# Editing a nanobody against the CARD domain of human CARD14

The target was the CARD domain of human caspase recruitment domain-containing protein 14: DEETLWEMMESHRHRIVRCICPSRLTPYLRQAKVLCQLDEEEVLHSPRLTNSAMRAGHLLDLLKTRGKNGAIAFLESLKFHNPDVYTLVTGLQ

The starting binder was a nanobody of 115 residues: QLQLVESGGGLVQAGGSMRLSCAASRNSNIPTMGWHRQAPGKQRELVAKIFLTYTRYADSVKGRFTISRDNTKNTVYLQMNSLKVEDTAVYYCAAKNLRSSETYWGQGTQVTVSS

Computed backbone of the complex, before any changes:
């Protein structure tokens, strides 16, 4: 299931990175313990990430290192904040 | 509490077709839905499942059975073609959320394939 979840999200990466706002998602991801404070700081404030798409891409790459729990927490955050992207990626409403 | 109601079972001749339906009691996003079956004296076995947009089939039914989902009705279907006597079993709908370790089961519907 973990590999399948990440394959699914990677197949929609272009839409995800264009549509999400990482700062809206990271509070839930912190609560779910798939990000720590340093992770959030890096995603939101690293000077190497100069635009939203780069920050979103880095967020996905970081969550991929957190396995199945990273994928699940990300999908849950999408359901609240980007329901159209959630539906596109999962096929669920 | 999630409830699953199967329908569509019955008696069919070998080589025939049958379609099972399973409706969930909530208008909820259920990531995993599928079908298991249990023949007399055997253990319950997976037949087909949908996990999000992906499907998986038991080897014994590949090419003959098709699972599908209607997200607007929270309903999953099993189209069974080219039925064989060995497909005779009670068919159970199953559903599972992403985080839950528990599987929700329907009451089962009998499928009997006569030669």
């Amino acid at each position: 299931d973990e590999e399948t979840l990440w394959e699914m999200m990677e197949s929609h990466r272009h839409r995800i990175v264009r549509c999400i706002c990482p700062s809206r998602l990271t509070p839930y991801l912190r609560q779910a313990k798939v990000l720590c404070q340093l992770d959030e700081e890096e995603v939101l404030h690293s000077p190497r990430l100069t635009n939203s798409a780069m920050r979103a891409g880095h967020l996905l790459d970081l969550l991929k290192t957190r396995g199945k729990n990273g994928a699940i927490a990300f999908l849950e955050s999408l359901k609240f904040h980007n329901p159209d992207v959630y539906t596109l990626v999962t096929g669920l409403q | 509490q999630l409830q699953l109601v199967e329908s569509g079972g019955g008696l069919v001749q070998a080589g025939g077709s049958m379609r099972l339906s399973c409706a969930a009691s909530r208008n909820s996003n259920i990531p995993t839905m599928g079908w298991h079956r249990q023949a007399p004296g055997k253990q319950r076995e997976l037949v087909a499942k949908i996990f999000l947009t992906y499907t998986r089939y038991a080897d014994s039914v590949k090419g003959r059975f098709t699972i599908s989902r209607d997200n607007t009705k929270n309903t999953v279907y099993l189209q069974m073609n080219s039925l064989k006597v060995e497909d005779t079993a009670v068919y159970y709908c199953a559903a599972k959320n992403l985080r839950s370790s528990e599987t929700y089961w329907g009451q089962g519907t009998q499928v009997t394939v006569s030669s």

The site considered here comprised the target's N-terminal residues from Asp1 to Met8, a helical stretch from Lys68 to Glu76, and the C-terminal helix and tail from Tyr86 to Gln93. Residues are numbered sequentially along each chain, without an antibody numbering scheme. All structures and effects on binding were computed rather than measured, and are best read as plausible guesses. Each variant was made from the best design so far, called the parent.

1. Against the target, Leu52→Phe in CDR2 made for a better predicted binder. The starting design could not be placed reliably on the target, whereas Phe52 settled against target Leu5, Met8, Leu75, Thr90 and Leu92. The larger aromatic side chain probably anchored the loop in this mostly hydrophobic pocket. The variant became the parent.

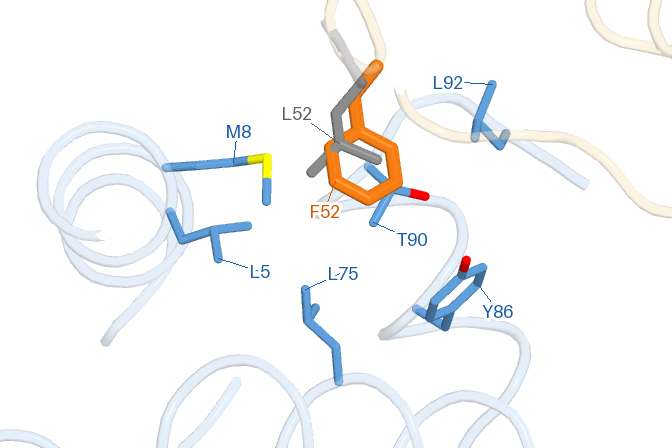
Leu52→Phe is shown with the old side chain in gray, the new one in orange, and target Leu5, Met8, Leu75, Tyr86, Thr90 and Leu92 in blue. Dashes in these pictures mark polar contacts in a single prediction; the text counts only contacts that most of the models share.

2. The Phe52→Leu/Asn97→Asp variant was predicted to engage the target less strongly than the parent did. Leucine still reached target Met8, Thr90 and Leu92 but lost Leu5 and Leu75, while position 97 in CDR3 made no consistent contact in either form. Given variant 1, a less completely filled pocket was the likely cause. Neither edit was kept.

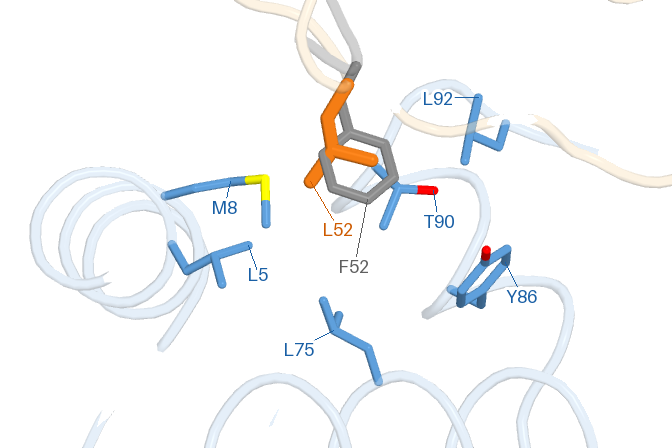
Phe52→Leu is shown among target Leu5, Met8, Leu75, Tyr86, Thr90 and Leu92.

3. For Phe51→Ile in CDR2, predicted binding improved slightly relative to the parent. Phenylalanine had rested against target Thr4 and Leu5, and isoleucine kept only Thr4. However, binder Tyr54 now met target Glu7, and binder Arg56 formed a hydrogen bond to Thr4. The smaller side chain may have let its neighbors sit more favorably, and the edit was retained.

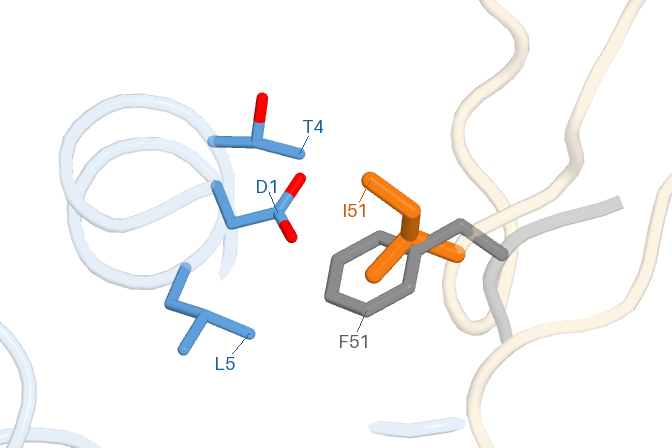
Phe51→Ile is shown beside target Asp1, Thr4 and Leu5.

4. Ser101→Asp, placed in the parent's CDR3, seemed inconsequential for predicted binding. Neither residue held a lasting contact with the target. Elsewhere, binder Arg56 gained contact with target Asp1 and binder Arg99 a hydrogen bond to target Asn69, while binder Asn29 and Ile51 drew away from target Leu92 and Thr4, respectively. These shifts may have offset one another, and the parent stood.

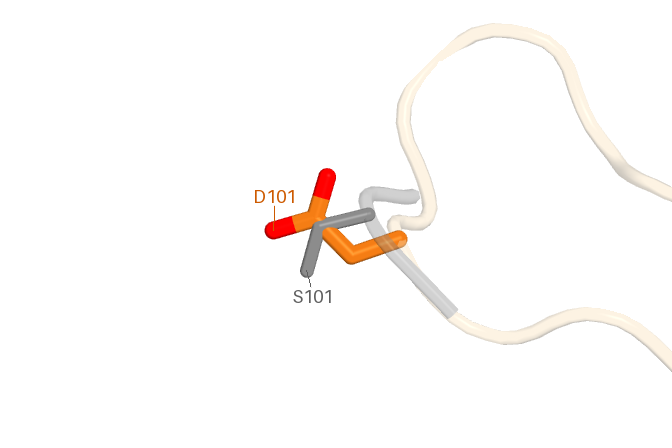
Ser101→Asp is shown with no target residue near enough to draw.

5. With Tyr54→Val/Ser101→Asp, computed binding came out slightly stronger than for the parent. In CDR2, valine preserved tyrosine's packing against target Thr4 and Met8 but gave up Glu7, and Asp101 still had no regular partner. Because Ser101→Asp alone had made little difference, the gain probably came from valine, whose compact side chain may have suited the helix surface. Both edits were carried forward.

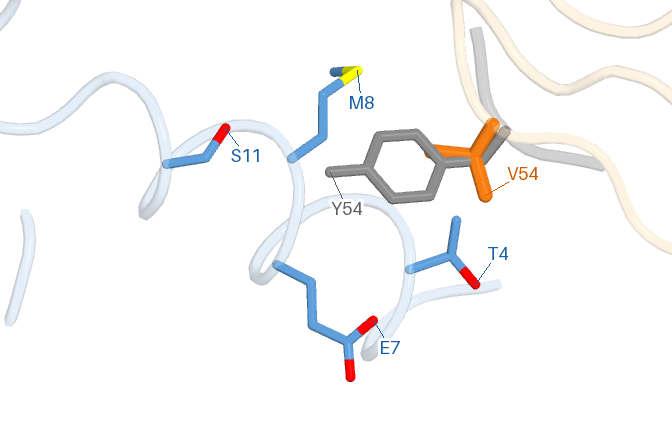
Tyr54→Val is shown against target Thr4, Glu7, Met8 and Ser11.

6. Phe52→Tyr made for what was probably a worse binder in the prediction. The ring touched the same pocket residues as before. Binder Lys49 lost a salt bridge to target Asp1, while the backbone of binder Leu98 gained a hydrogen bond to target Lys68. Burying a hydroxyl among nonpolar groups costs energy, which could explain a loss despite similar packing. Phe52 stayed.

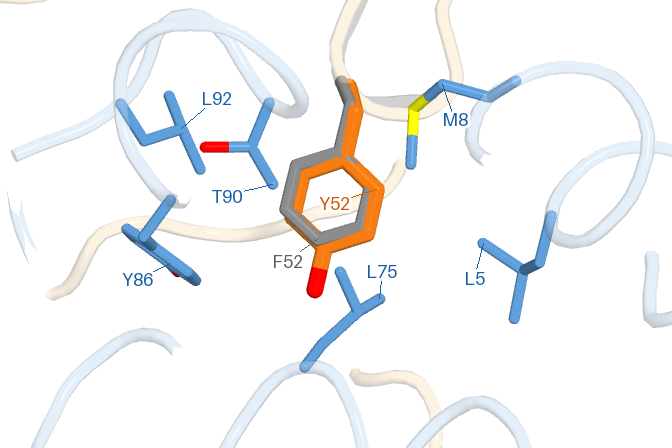
Phe52→Tyr is shown among target Leu5, Met8, Leu75, Tyr86, Thr90 and Leu92.

7. The Arg56→Leu/Arg99→Phe variant was predicted to engage the target far less strongly than the parent did. Arg56 in CDR2 had donated a hydrogen bond to target Thr4. Arg99 in CDR3 had hydrogen-bonded to target Asn69, lain against Ile72 and formed a salt bridge with Glu76. Hydrophobic side chains could not replace the polar interactions, and no dependable binding arrangement remained. The edits' separate shares were unknown, and both were discarded.

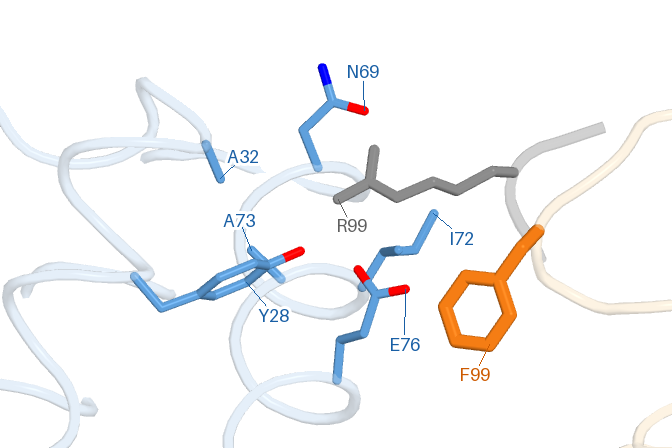
Arg99→Phe is shown near target residues including Asn69, Ile72, Ala73 and Glu76.

8. For Thr32→Asp in CDR1, modelled binding improved slightly over the parent. Threonine had made no stable contact, and aspartate lay near the like charge of target Asp1, so the local chemistry did not explain the gain. The benefit may have been indirect: binder Pro31 now touched target Leu92, and target Lys68 gained a hydrogen bond with the backbone of binder Leu98 and a salt bridge with binder Asp101. Binder Lys96 also no longer sat near the positive charge of Lys68. The edit was kept.

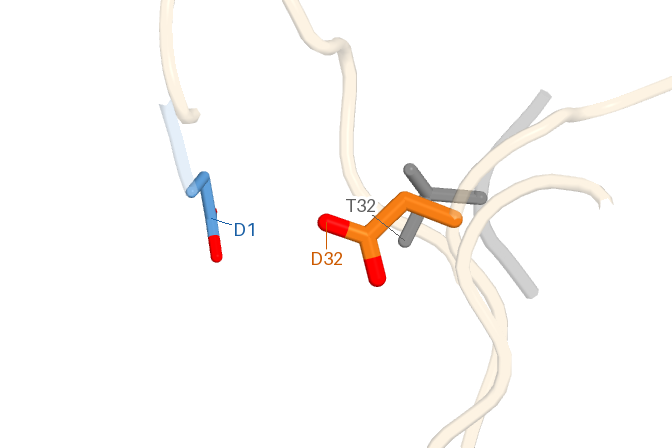
Thr32→Asp is shown beside target Asp1.

9. Leu98→Ile, placed in the parent's CDR3, appeared unfavorable to predicted binding. Isoleucine kept the backbone hydrogen bond to target Lys68 and added packing against Ile72, and binder Thr53 gained contact with target Thr90. Binder Arg56, however, lost its hydrogen bond to target Thr4, which may have outweighed the added packing. Leu98 was retained.

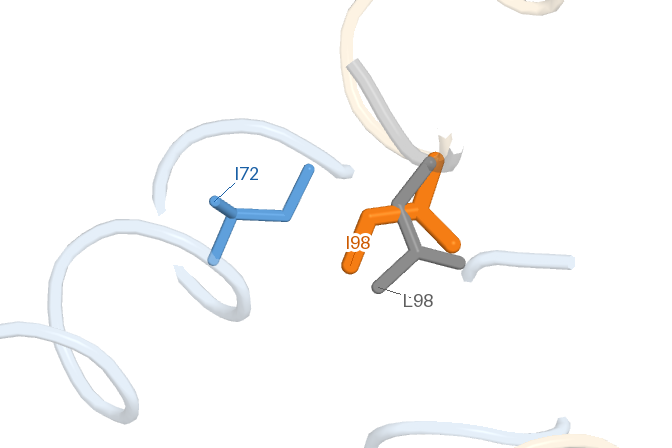
Leu98→Ile is shown beside target Ile72.

10. With Ile30→Phe/Val54→Pro, computed binding came out weaker than for the parent. Position 30 in CDR1 had no persistent contact before or after, and proline met target Thr4 and Met8 as valine had. Binder Thr53 gained target Thr90, but binder Pro31 left target Leu92, and the hydrogen bond from binder Arg56 to target Thr4 disappeared. Either a rigid proline or a bulky phenylalanine could have shifted the loops. Both were dropped.

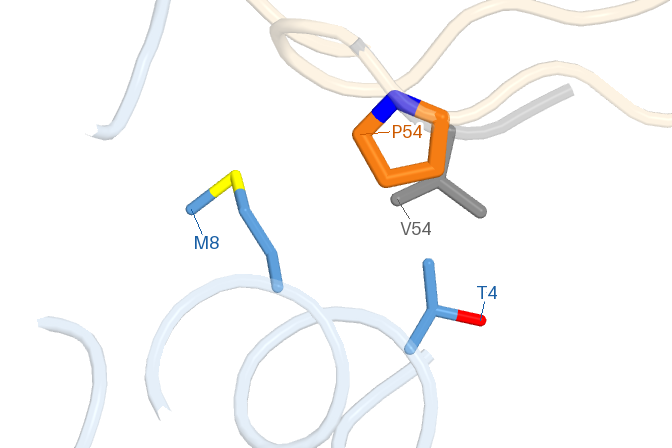
Val54→Pro is shown against target Thr4 and Met8.

11. Against the target, Ile51→Phe/Phe52→Leu made for a far worse predicted binder. Phe51 added target Leu5 to that position's contacts with Asp1 and Thr4, and binder Thr53 picked up target Met8, but Leu52 fell short of target Leu75. The pair reversed the favorable edits of variants 1 and 3, suggesting that a ring at position 51 could not substitute for one at 52. The parent was unchanged.

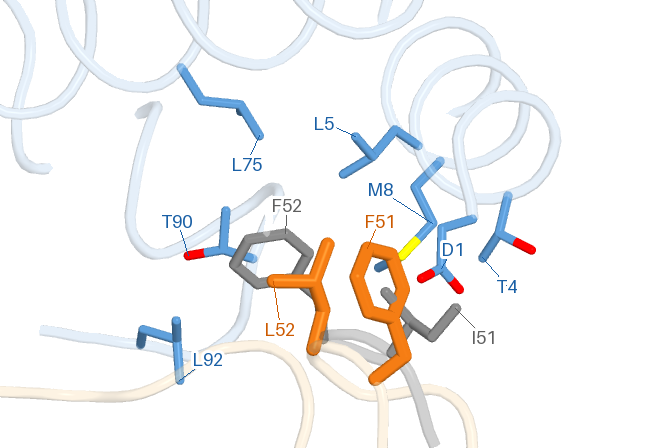
Ile51→Phe/Phe52→Leu is shown with target Asp1, Thr4, Leu5, Met8, Leu75, Thr90 and Leu92.

12. The Thr53→Asn/Asn97→Asp variant was predicted to engage the target more strongly than the parent did. Thr53 in CDR2 had only grazed target Met8, Val89, Thr90 and Gly91. Asn53 hydrogen-bonded to the backbone of Val89, packed against Thr90 and formed a main-chain hydrogen bond with it. An amide suits the exposed backbone at a helix end, and position 97 still lacked a consistent contact, so Asn53 was the likelier contributor, although it was not tested alone. Both edits entered the parent.

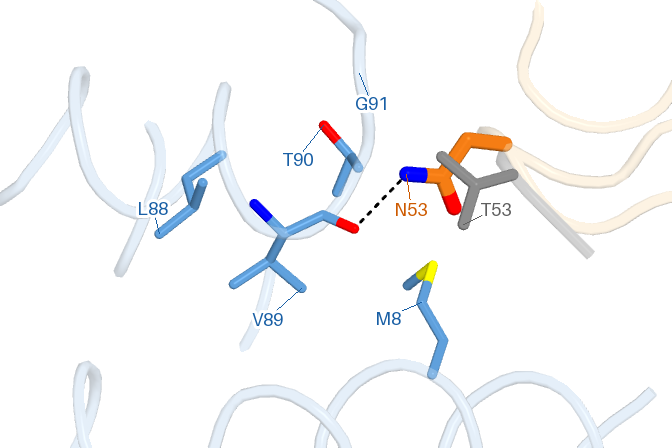
Thr53→Asn is shown with target Met8, Leu88, Val89, Thr90 and Gly91.

13. For Phe52→Leu/Asn53→Gly, predicted binding deteriorated sharply relative to the parent, and the binder could no longer be positioned with confidence. The edits removed both the ring that reached target Leu75 and the amide that bonded to target Val89. Glycine may also have loosened CDR2. Neither edit was kept.

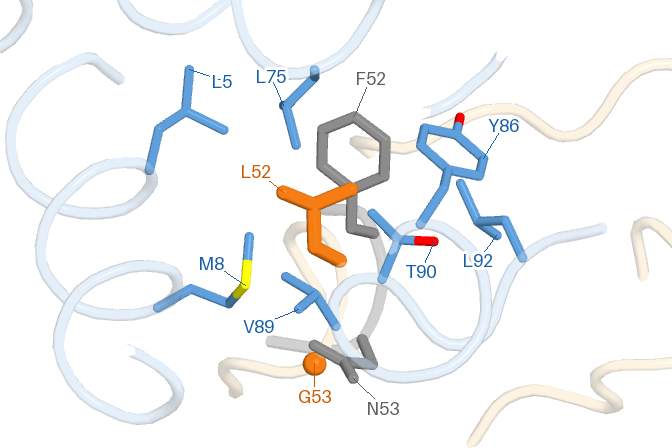
Phe52→Leu/Asn53→Gly is shown with target residues including Leu5, Met8, Leu75, Val89, Thr90 and Leu92.

14. Arg56→Leu, when placed in the parent, seemed unfavorable to modelled binding. Arginine had supplied a hydrogen bond to target Thr4 and a salt bridge with Glu7, whereas leucine found no lasting partner. A new backbone hydrogen bond between binder framework residue Asn71 and target Gln93 apparently did not compensate. The result suggested that losing Arg56 had also contributed to the decline in variant 7, and the arginine stayed.

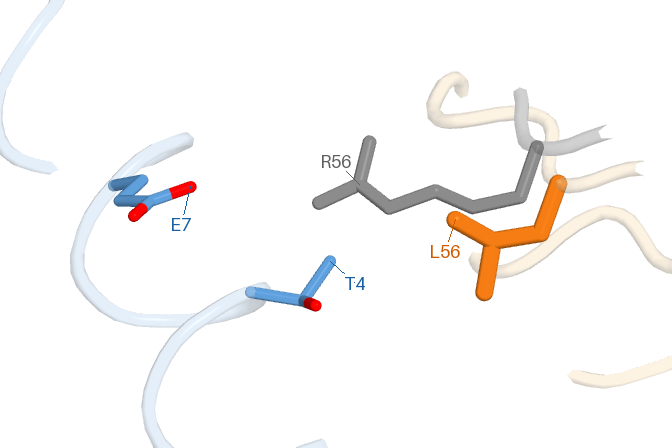
Arg56→Leu is shown beside target Thr4 and Glu7.

15. With Pro31→Phe/Asn53→Glu, computed binding came out far weaker than for the parent. Pro31 in CDR1 had rested on target Leu92, and Asn53 had bonded to the target backbone at Val89 and Thr90, but the variant gave no reliable complex. Phenylalanine may have been too bulky, and a glutamate carboxylate cannot donate a hydrogen bond as an amide can. The two effects could not be separated, and both edits were rejected.

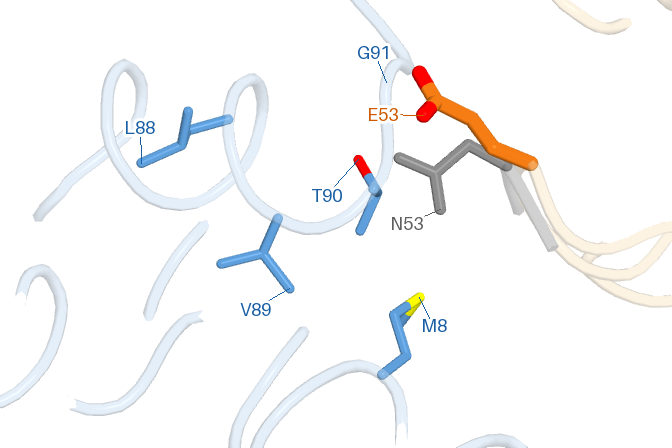
Asn53→Glu is shown with target Met8, Leu88, Val89, Thr90 and Gly91.

The best design was variant 12, which carried Thr32→Asp/Phe51→Ile/Leu52→Phe/Thr53→Asn/Tyr54→Val/Asn97→Asp/Ser101→Asp. It was predicted to bind far better than the starting design, with moderate confidence in the modelled interface.

Its sequence was: QLQLVESGGGLVQAGGSMRLSCAASRNSNIPDMGWHRQAPGKQRELVAKIIFNVTRYADSVKGRFTISRDNTKNTVYLQMNSLKVEDTAVYYCAAKDLRSDETYWGQGTQVTVSS

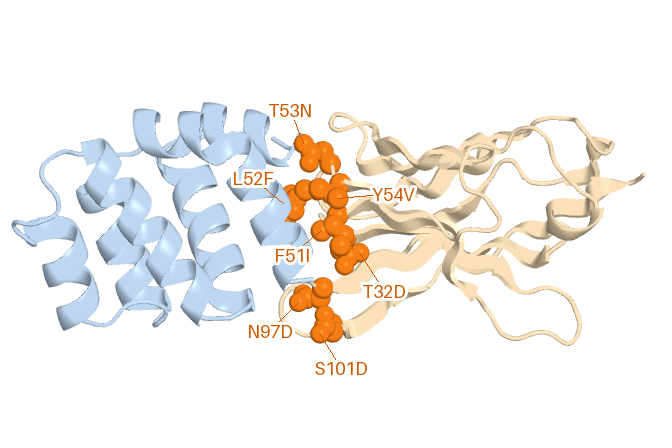
The whole complex is shown with the target in pale blue, the binder in pale orange, and the side chains that differ from the start as orange spheres.

The predictions favored an interface centered on the binder's CDR2. Position 52 was best served by a nonpolar aromatic ring in the pocket formed by target Leu5, Met8, Leu75, Thr90 and Leu92. Around it, they preferred compact branched residues at 51 and 54, probably a neutral amide at 53 for the target backbone, and arginine at 56 for target Thr4 and Glu7.

Two flanking patches supported this core. Binder Asn29 and Pro31, with framework Arg69 and Asn71, gathered around target Leu92. In CDR3, the Leu98 backbone and the acidic Asp101 engaged target Lys68, Leu98 and Arg99 covered target Ile72, and the basic Arg99 paired with target Glu76.

The predictions disfavored leucine and probably tyrosine at binder position 52, isoleucine at 98, and hydrophobic replacement of Arg56, alone or together with Arg99. They also disfavored Ile30→Phe/Val54→Pro, Phe52→Leu/Asn53→Gly and Pro31→Phe/Asn53→Glu, each judged as a pair. Overall, they favored filling the hydrophobic pocket while preserving the hydrogen bonds and salt bridges around it.